The starting design is a 94-residue minibinder that lays its first two helices against a helical surface of the target, a DUF4375 domain-containing protein from Eubacteriales.

Target sequence: MEIIRREKMNFIEEALNNCHNGEDFVAAMTDIYNHFEIREILDDYHDWIRNIITIIDYDTDLQMEGLDFKSYDSQIKALKNIGLFEEAEALSLLNENSSDKDIERCYQKLALNNNYDEFWNRVYLYAERNLKGL

Starting design: PTNLERLNEIVRAMIREGMRRVMAKHGNPDLAERVKGPLINLLYEVREQMRQIKQDPSLSPEEADRKVRELVASVDANQDEHIRAIQERFEAQL

On binder helix 1, Asn8, Val11, Arg12 and Ile15 gather around target Met64, Asn8 and Arg12 hydrogen-bond to target Gln63, and Leu4 rests against target Tyr116. On helix 2, Ile40, Asn41 and Tyr44 cover a patch formed by target Thr30, Tyr33 and Thr60, while binder Lys36 and Arg47 form salt bridges with target Glu65 and Asp59, respectively. All structures and mutation effects described here come from computational prediction, not measurement. Residues belong to the binder unless marked as the target's.

The first round puts glutamate in place of Leu4 and asparagine in place of Pro57, and scores about level with the start, which remains the working design. Position 4 loses its contact with target Tyr116, apparently at little cost. Position 57 lies in a loop and has no lasting contact with the target in either form.

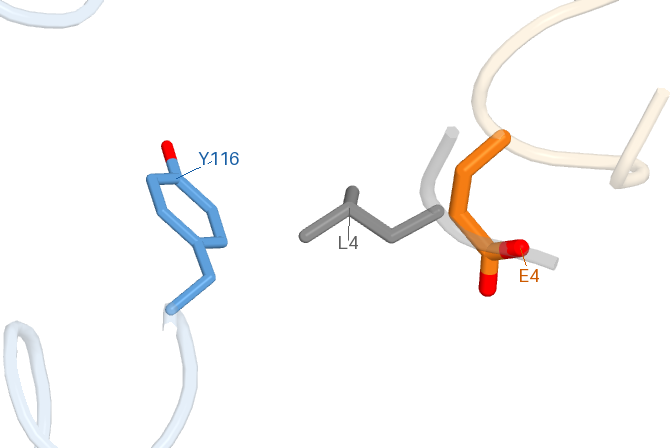
Glutamate in place of Leu4 near target Tyr116, with the old side chain gray, the new one orange and target residues blue. In every panel, a dashed line is a polar contact in that particular model; the text goes by what most predictions agree on, which may be fewer bonds.

Aspartate in place of Arg12 scores below the working design. The arginine reaches the backbone of target Gln63 and lies against target Met64, which a short, acidic side chain probably cannot do. The variant has no reliably predicted placement.

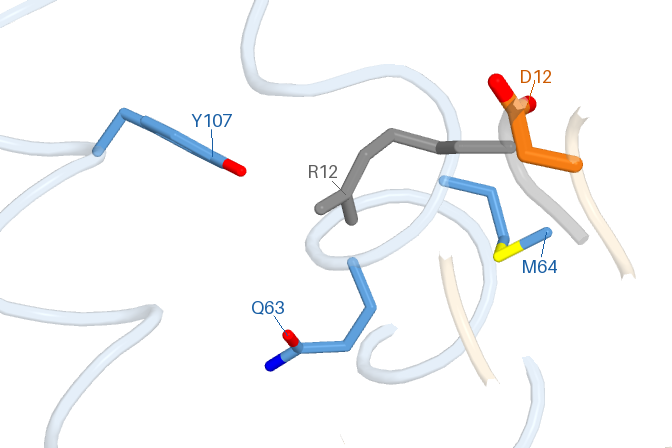
Aspartate in place of Arg12, with target Gln63, Met64 and Tyr107.

Round 3 combines asparagine in place of Glu5, arginine in place of Tyr44, lysine in place of Arg51 and methionine in place of Gln55. It scores far below the working design, and its position on the target is uncertain. Of the four original residues only Tyr44 is substantially engaged, making its loss the likeliest cause, though the effect is not isolated.

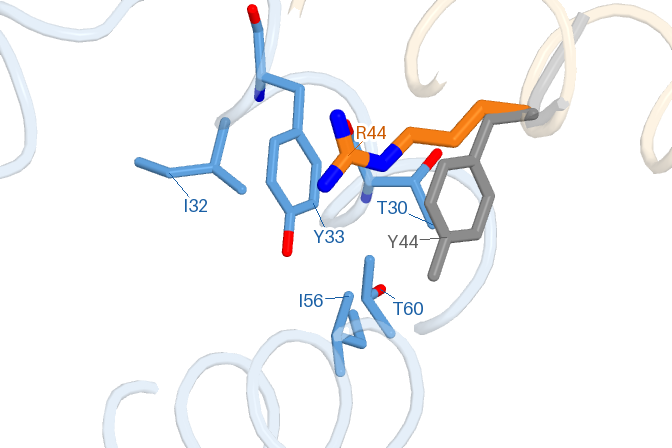
Arginine in place of Tyr44, overlaid on the working design's pose, with target Thr30, Tyr33 and Thr60.

With threonine in place of Arg12 and arginine in place of Tyr44, the binder scores far below the working design. No dependable complex emerges. Both helices lose a residue that supplies packing and a hydrogen bond, so either mutation could contribute.

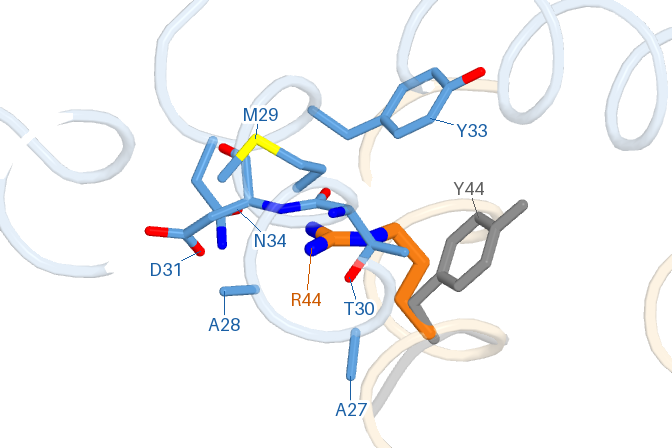
Arginine in place of Tyr44, overlaid on the working design's pose, with target Ala27, Thr30, Tyr33 and Asn34.

Phenylalanine in place of Leu4, together with proline in place of Val11, scores far below the working design. Val11 normally touches target Met64 from within helix 1, where proline, lacking a backbone amide hydrogen, could distort the helix. The placement is too uncertain to confirm this or to clear the phenylalanine.

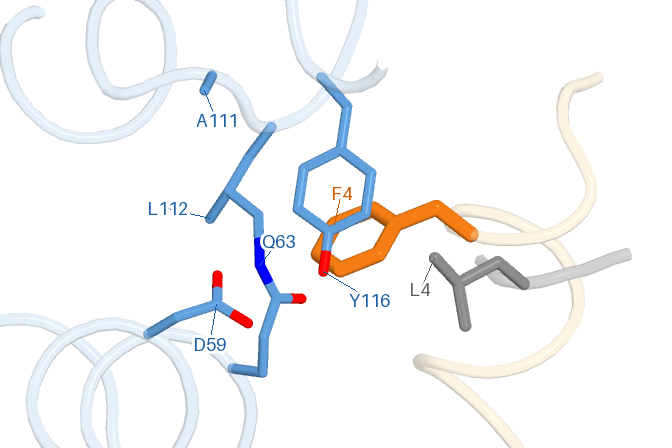
Phenylalanine in place of Leu4, overlaid on the working design's pose, with target Gln63, Leu112 and Tyr116.

Round 6 pairs glutamate in place of Leu4 with lysine in place of Tyr44 and scores far below the working design, without a trustworthy docked structure. Since Glu4 is tolerated in the first round, suspicion falls on position 44. A flexible, charged chain seems a poor substitute for a ring lying against target Thr30 and Tyr33.

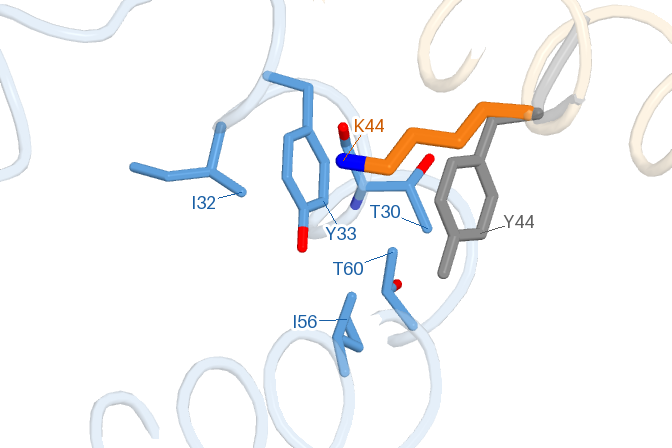
Lysine in place of Tyr44, overlaid on the working design's pose, with target Thr30, Tyr33 and Thr60.

Tyrosine in place of Glu48 scores above the working design and is carried forward. The glutamate, on helix 2, makes no stable contact, whereas the tyrosine lies against target Glu23 and Ala27 and hydrogen-bonds to target Asp24. The gain plausibly comes from covering more surface while removing a negative charge beside an acidic patch. Tyr44 also picks up target Ile56, and binder Asn41 bonds to the backbone of target Thr30.

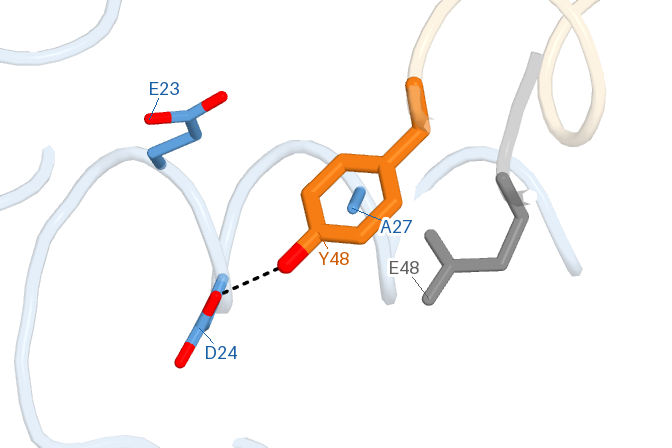
Tyrosine in place of Glu48, with target Glu23, Asp24 and Ala27.

Round 8 introduces leucine in place of Asn8, tyrosine in place of Ile15, tryptophan in place of Arg51 and histidine in place of Lys54. The variant scores far below the working design and cannot be placed with confidence. In the working design, Asn8 bonds to target Gln63, while binder Arg51 and Lys54 now pair with target Glu23 and Asp117. Losing these polar links together may explain the drop, but no single mutation can be blamed.

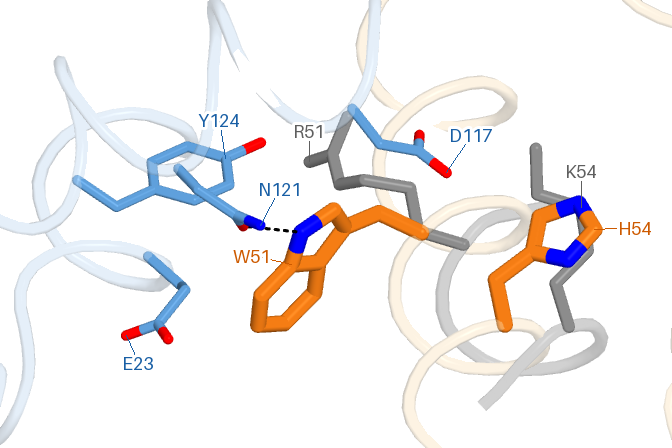
Tryptophan in place of Arg51 and histidine in place of Lys54, with target Glu23, Asp117, Asn121 and Tyr124.

Histidine in place of Arg51, on its own, scores below the working design. It touches and hydrogen-bonds to target Glu23, but gives up the salt bridge and the contacts with target Tyr124, probably because it is shorter and mostly uncharged.

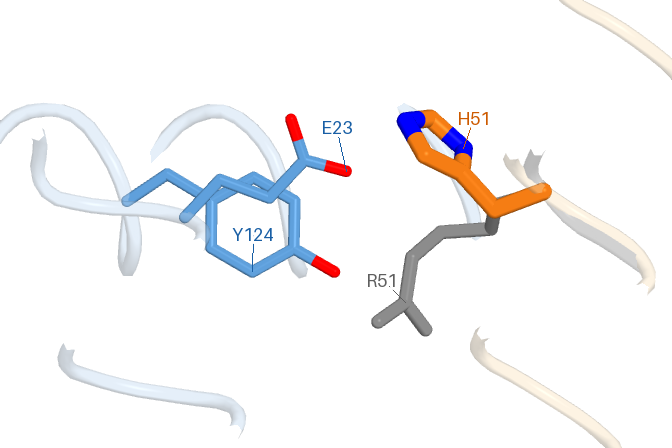
Histidine in place of Arg51, with target Glu23 and Tyr124.

Round 10 puts arginine in place of Glu5 and scores below the working design. This helix 1 position merely grazes target Asn113 before and target Leu112 after, which does not explain the result. The effect may be indirect, as Leu43 loses target Met64 and binder Lys54 loses its salt bridge to target Asp117.

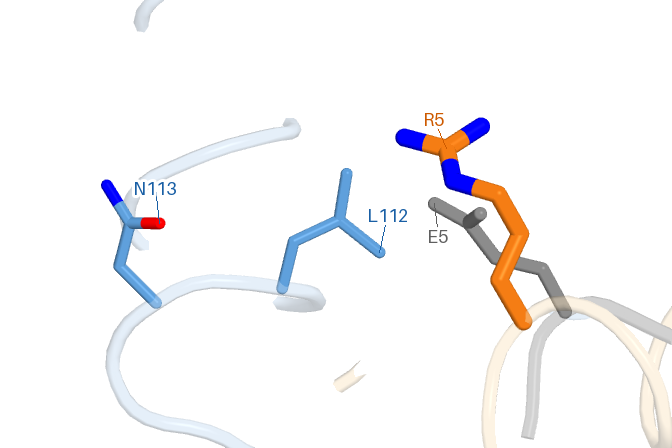
Arginine in place of Glu5, with target Leu112 and Asn113.

Leucine in place of Asn41, phenylalanine in place of Leu43, asparagine in place of Arg47 and glutamate in place of Lys54 together score below the working design. Position 41 trades its hydrogen bonds to target Thr30 and Asn34 for packing alone, and Phe43 only brushes the target. The salt bridges from positions 47 and 54 to target Asp59 and Asp117 disappear, and helix 1 loses contacts too. A less positive helix 2 may suit this acidic surface poorly.

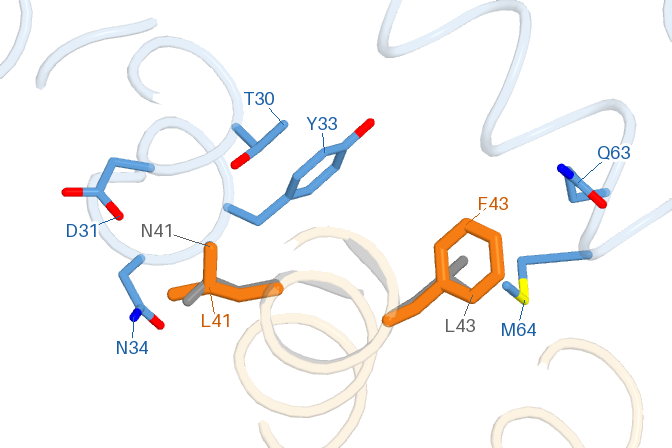
Leucine in place of Asn41 and phenylalanine in place of Leu43, with target Thr30, Asn34, Gln63 and Met64.

With phenylalanine in place of Arg51, the binder scores below the working design. The ring lies against target Glu23 and Tyr124, but forms neither a salt bridge nor a hydrogen bond. As with histidine, a ring beside the target's carboxylate appears not to repay the lost polar contacts.

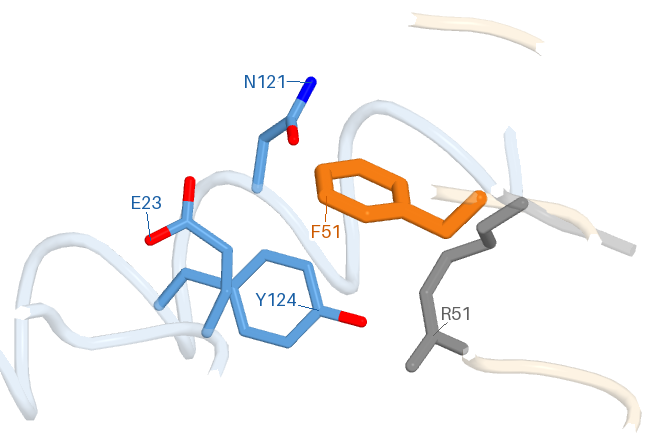
Phenylalanine in place of Arg51, with target Glu23, Asn121 and Tyr124.

Round 13 puts arginine in place of Leu43 and scores above the working design, so the mutation is kept. Leucine touches only target Met64. Arginine preserves that contact, adds target Gln63 and forms a salt bridge with target Asp59, suggesting that the site suits a long aliphatic stem with a positive tip. Binder Arg47 gives up its own bridge to that aspartate and meets target Trp120 and Tyr124.

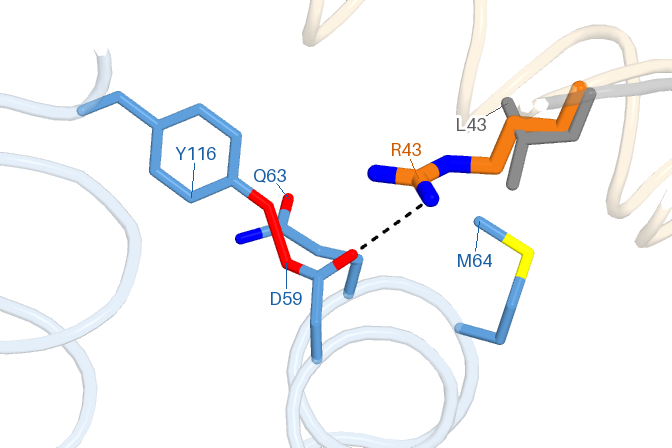
Arginine in place of Leu43, with target Asp59, Gln63, Met64 and Tyr116.

Valine in place of Leu4 scores on a par with the working design and is not adopted. Either side chain rests against target Tyr116, and the loss of a hydrogen bond from binder Arg47 to target Tyr124 has no evident cost.

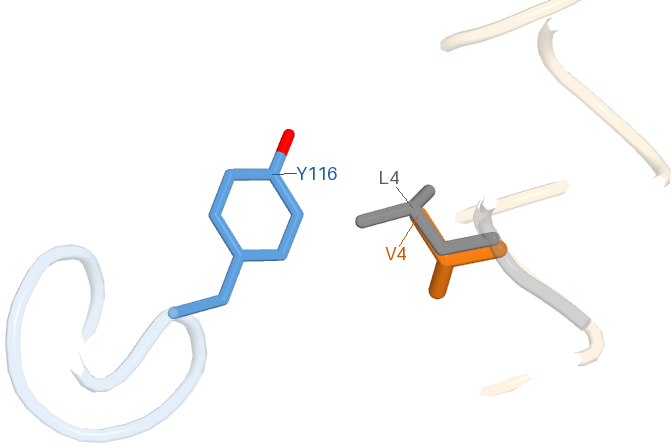
Valine in place of Leu4, with target Tyr116.

Phenylalanine in place of Tyr44 scores below the working design. The ring still meets target Thr30 and Ile56, but the hydrogen bonds to target Ile56, Asp59 and Thr60 vanish, along with the contact with target Trp120. Because the mutation removes only a hydroxyl, it implies that this group matters in its own right.

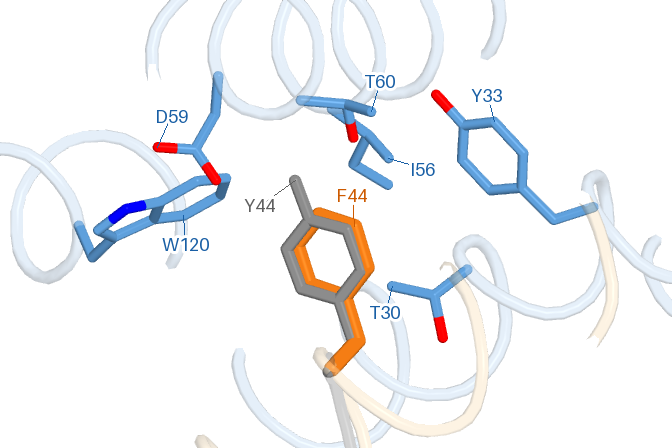
Phenylalanine in place of Tyr44, with target Thr30, Ile56, Asp59, Thr60 and Trp120.

Round 16 pairs glutamate in place of Leu4 with alanine in place of Asn41. It scores above the working design, and both mutations are retained. Glu4 stays against target Tyr116, while binder Ala41 gives up the hydrogen bonds to target Thr30 and Asn34 and only skims that surface. Elsewhere, Lys36 regains its salt bridge with target Glu65, and binder Arg47 leaves target Trp120 and Tyr124. These contacts do not clearly explain the gain; alanine's small size and preference for helices may help, but neither mutation is tested alone.

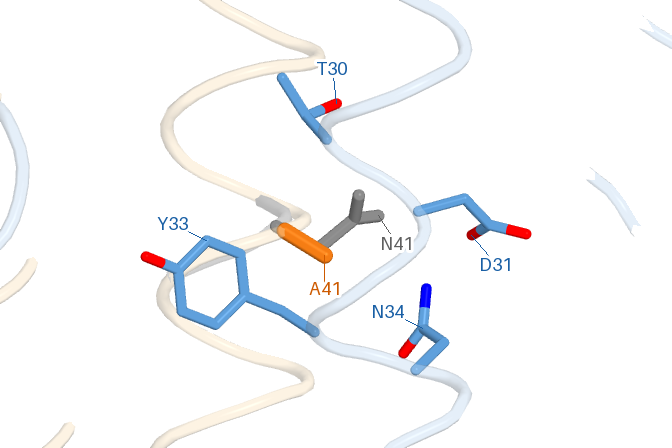
Alanine in place of Asn41, with target Thr30, Asp31, Tyr33 and Asn34.

Histidine in place of Tyr44, with lysine in place of Arg47, scores far below the working design. His44 still bonds to target Thr60 but no longer to target Ile56 or Asp59, and binder Lys47 leaves target Tyr116 for a glancing contact with target Asp59. Binder Glu4, Asn8 and Lys36 also lose contacts. Histidine's shorter reach is a likely contributor, in keeping with the other replacements of Tyr44.

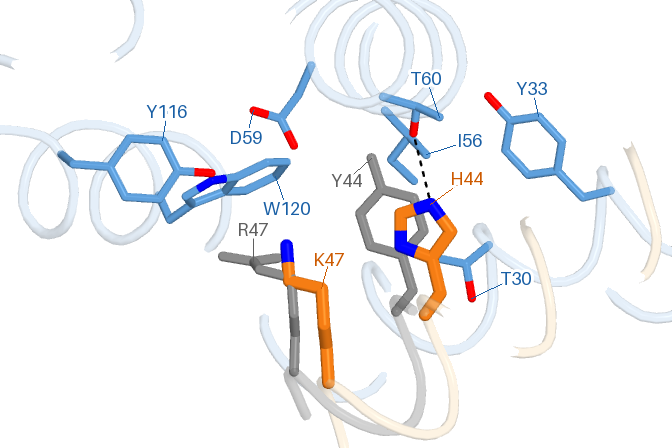
Histidine in place of Tyr44 and lysine in place of Arg47, with target Thr30, Ile56, Asp59, Thr60 and Tyr116.

Round 18 combines leucine in place of Glu4, alanine in place of Pro38, leucine in place of Arg47 and serine in place of Arg51. The set scores above the working design and replaces it. Position 4 keeps target Tyr116, and position 38 still just reaches target Tyr33 and Asn34. Leu47 touches target Tyr116 more lightly than the arginine does, and binder Ser51 exchanges the salt bridge to target Glu23 for a hydrogen bond, losing target Asn121 and Tyr124. The thinner contacts do not account for the gain. Removing a proline may steady helix 2, though the credit cannot be assigned.

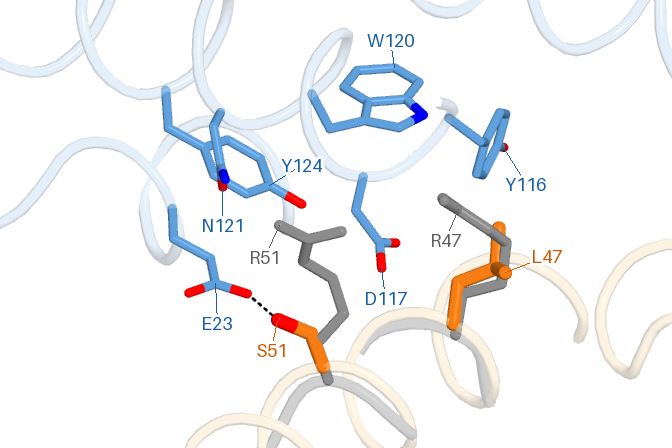
Serine in place of Arg51 and leucine in place of Arg47, with target Glu23, Tyr116, Asn121 and Tyr124.

This variant is the best overall, scoring far above the start with a confidently predicted interface. It differs from the start by Ala38, Ala41, Arg43, Leu47, Tyr48 and Ser51.

Final design: PTNLERLNEIVRAMIREGMRRVMAKHGNPDLAERVKGALIALRYEVLYQMSQIKQDPSLSPEEADRKVRELVASVDANQDEHIRAIQERFEAQL

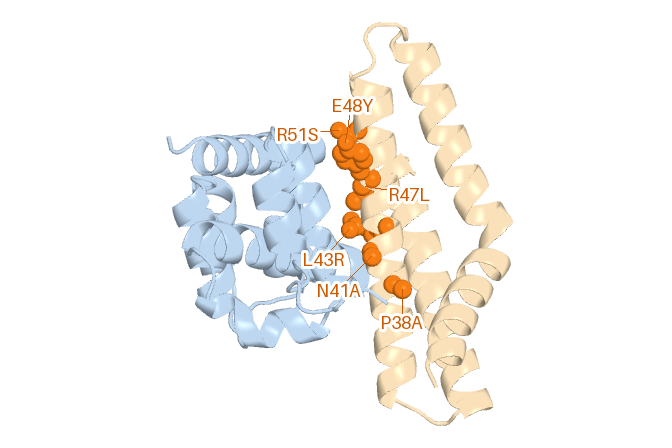
The whole final complex, with the target pale blue, the binder pale orange and side chains that differ from the start as orange spheres.

Against this target, the predictions favor an interface centered on binder helix 2. Position 44 calls for tyrosine, with its ring against target Thr30 and Ile56 and its hydrogen bonds around target Asp59 and Thr60. Tyrosine at 48 extends the interface to target Glu23, Asp24 and Ala27, and arginine at 43 both covers target Met64 and pairs with target Asp59. Supporting these are hydrophobic Ile40 against target Tyr33 and Thr60, positive Lys54 beside target Asp117, and polar side chains at 51 and 55 facing target Glu23. On helix 1, the favored designs keep Asn8, Val11 and the long Arg12 around target Gln63 and Met64. Position 4 is permissive, and alanines at 38 and 41 and leucine at 47 are favored only as parts of combinations. The predictions argue against replacing Tyr44, against aspartate at 12, arginine at 5 or a ring at 51, and probably against proline within helix 1.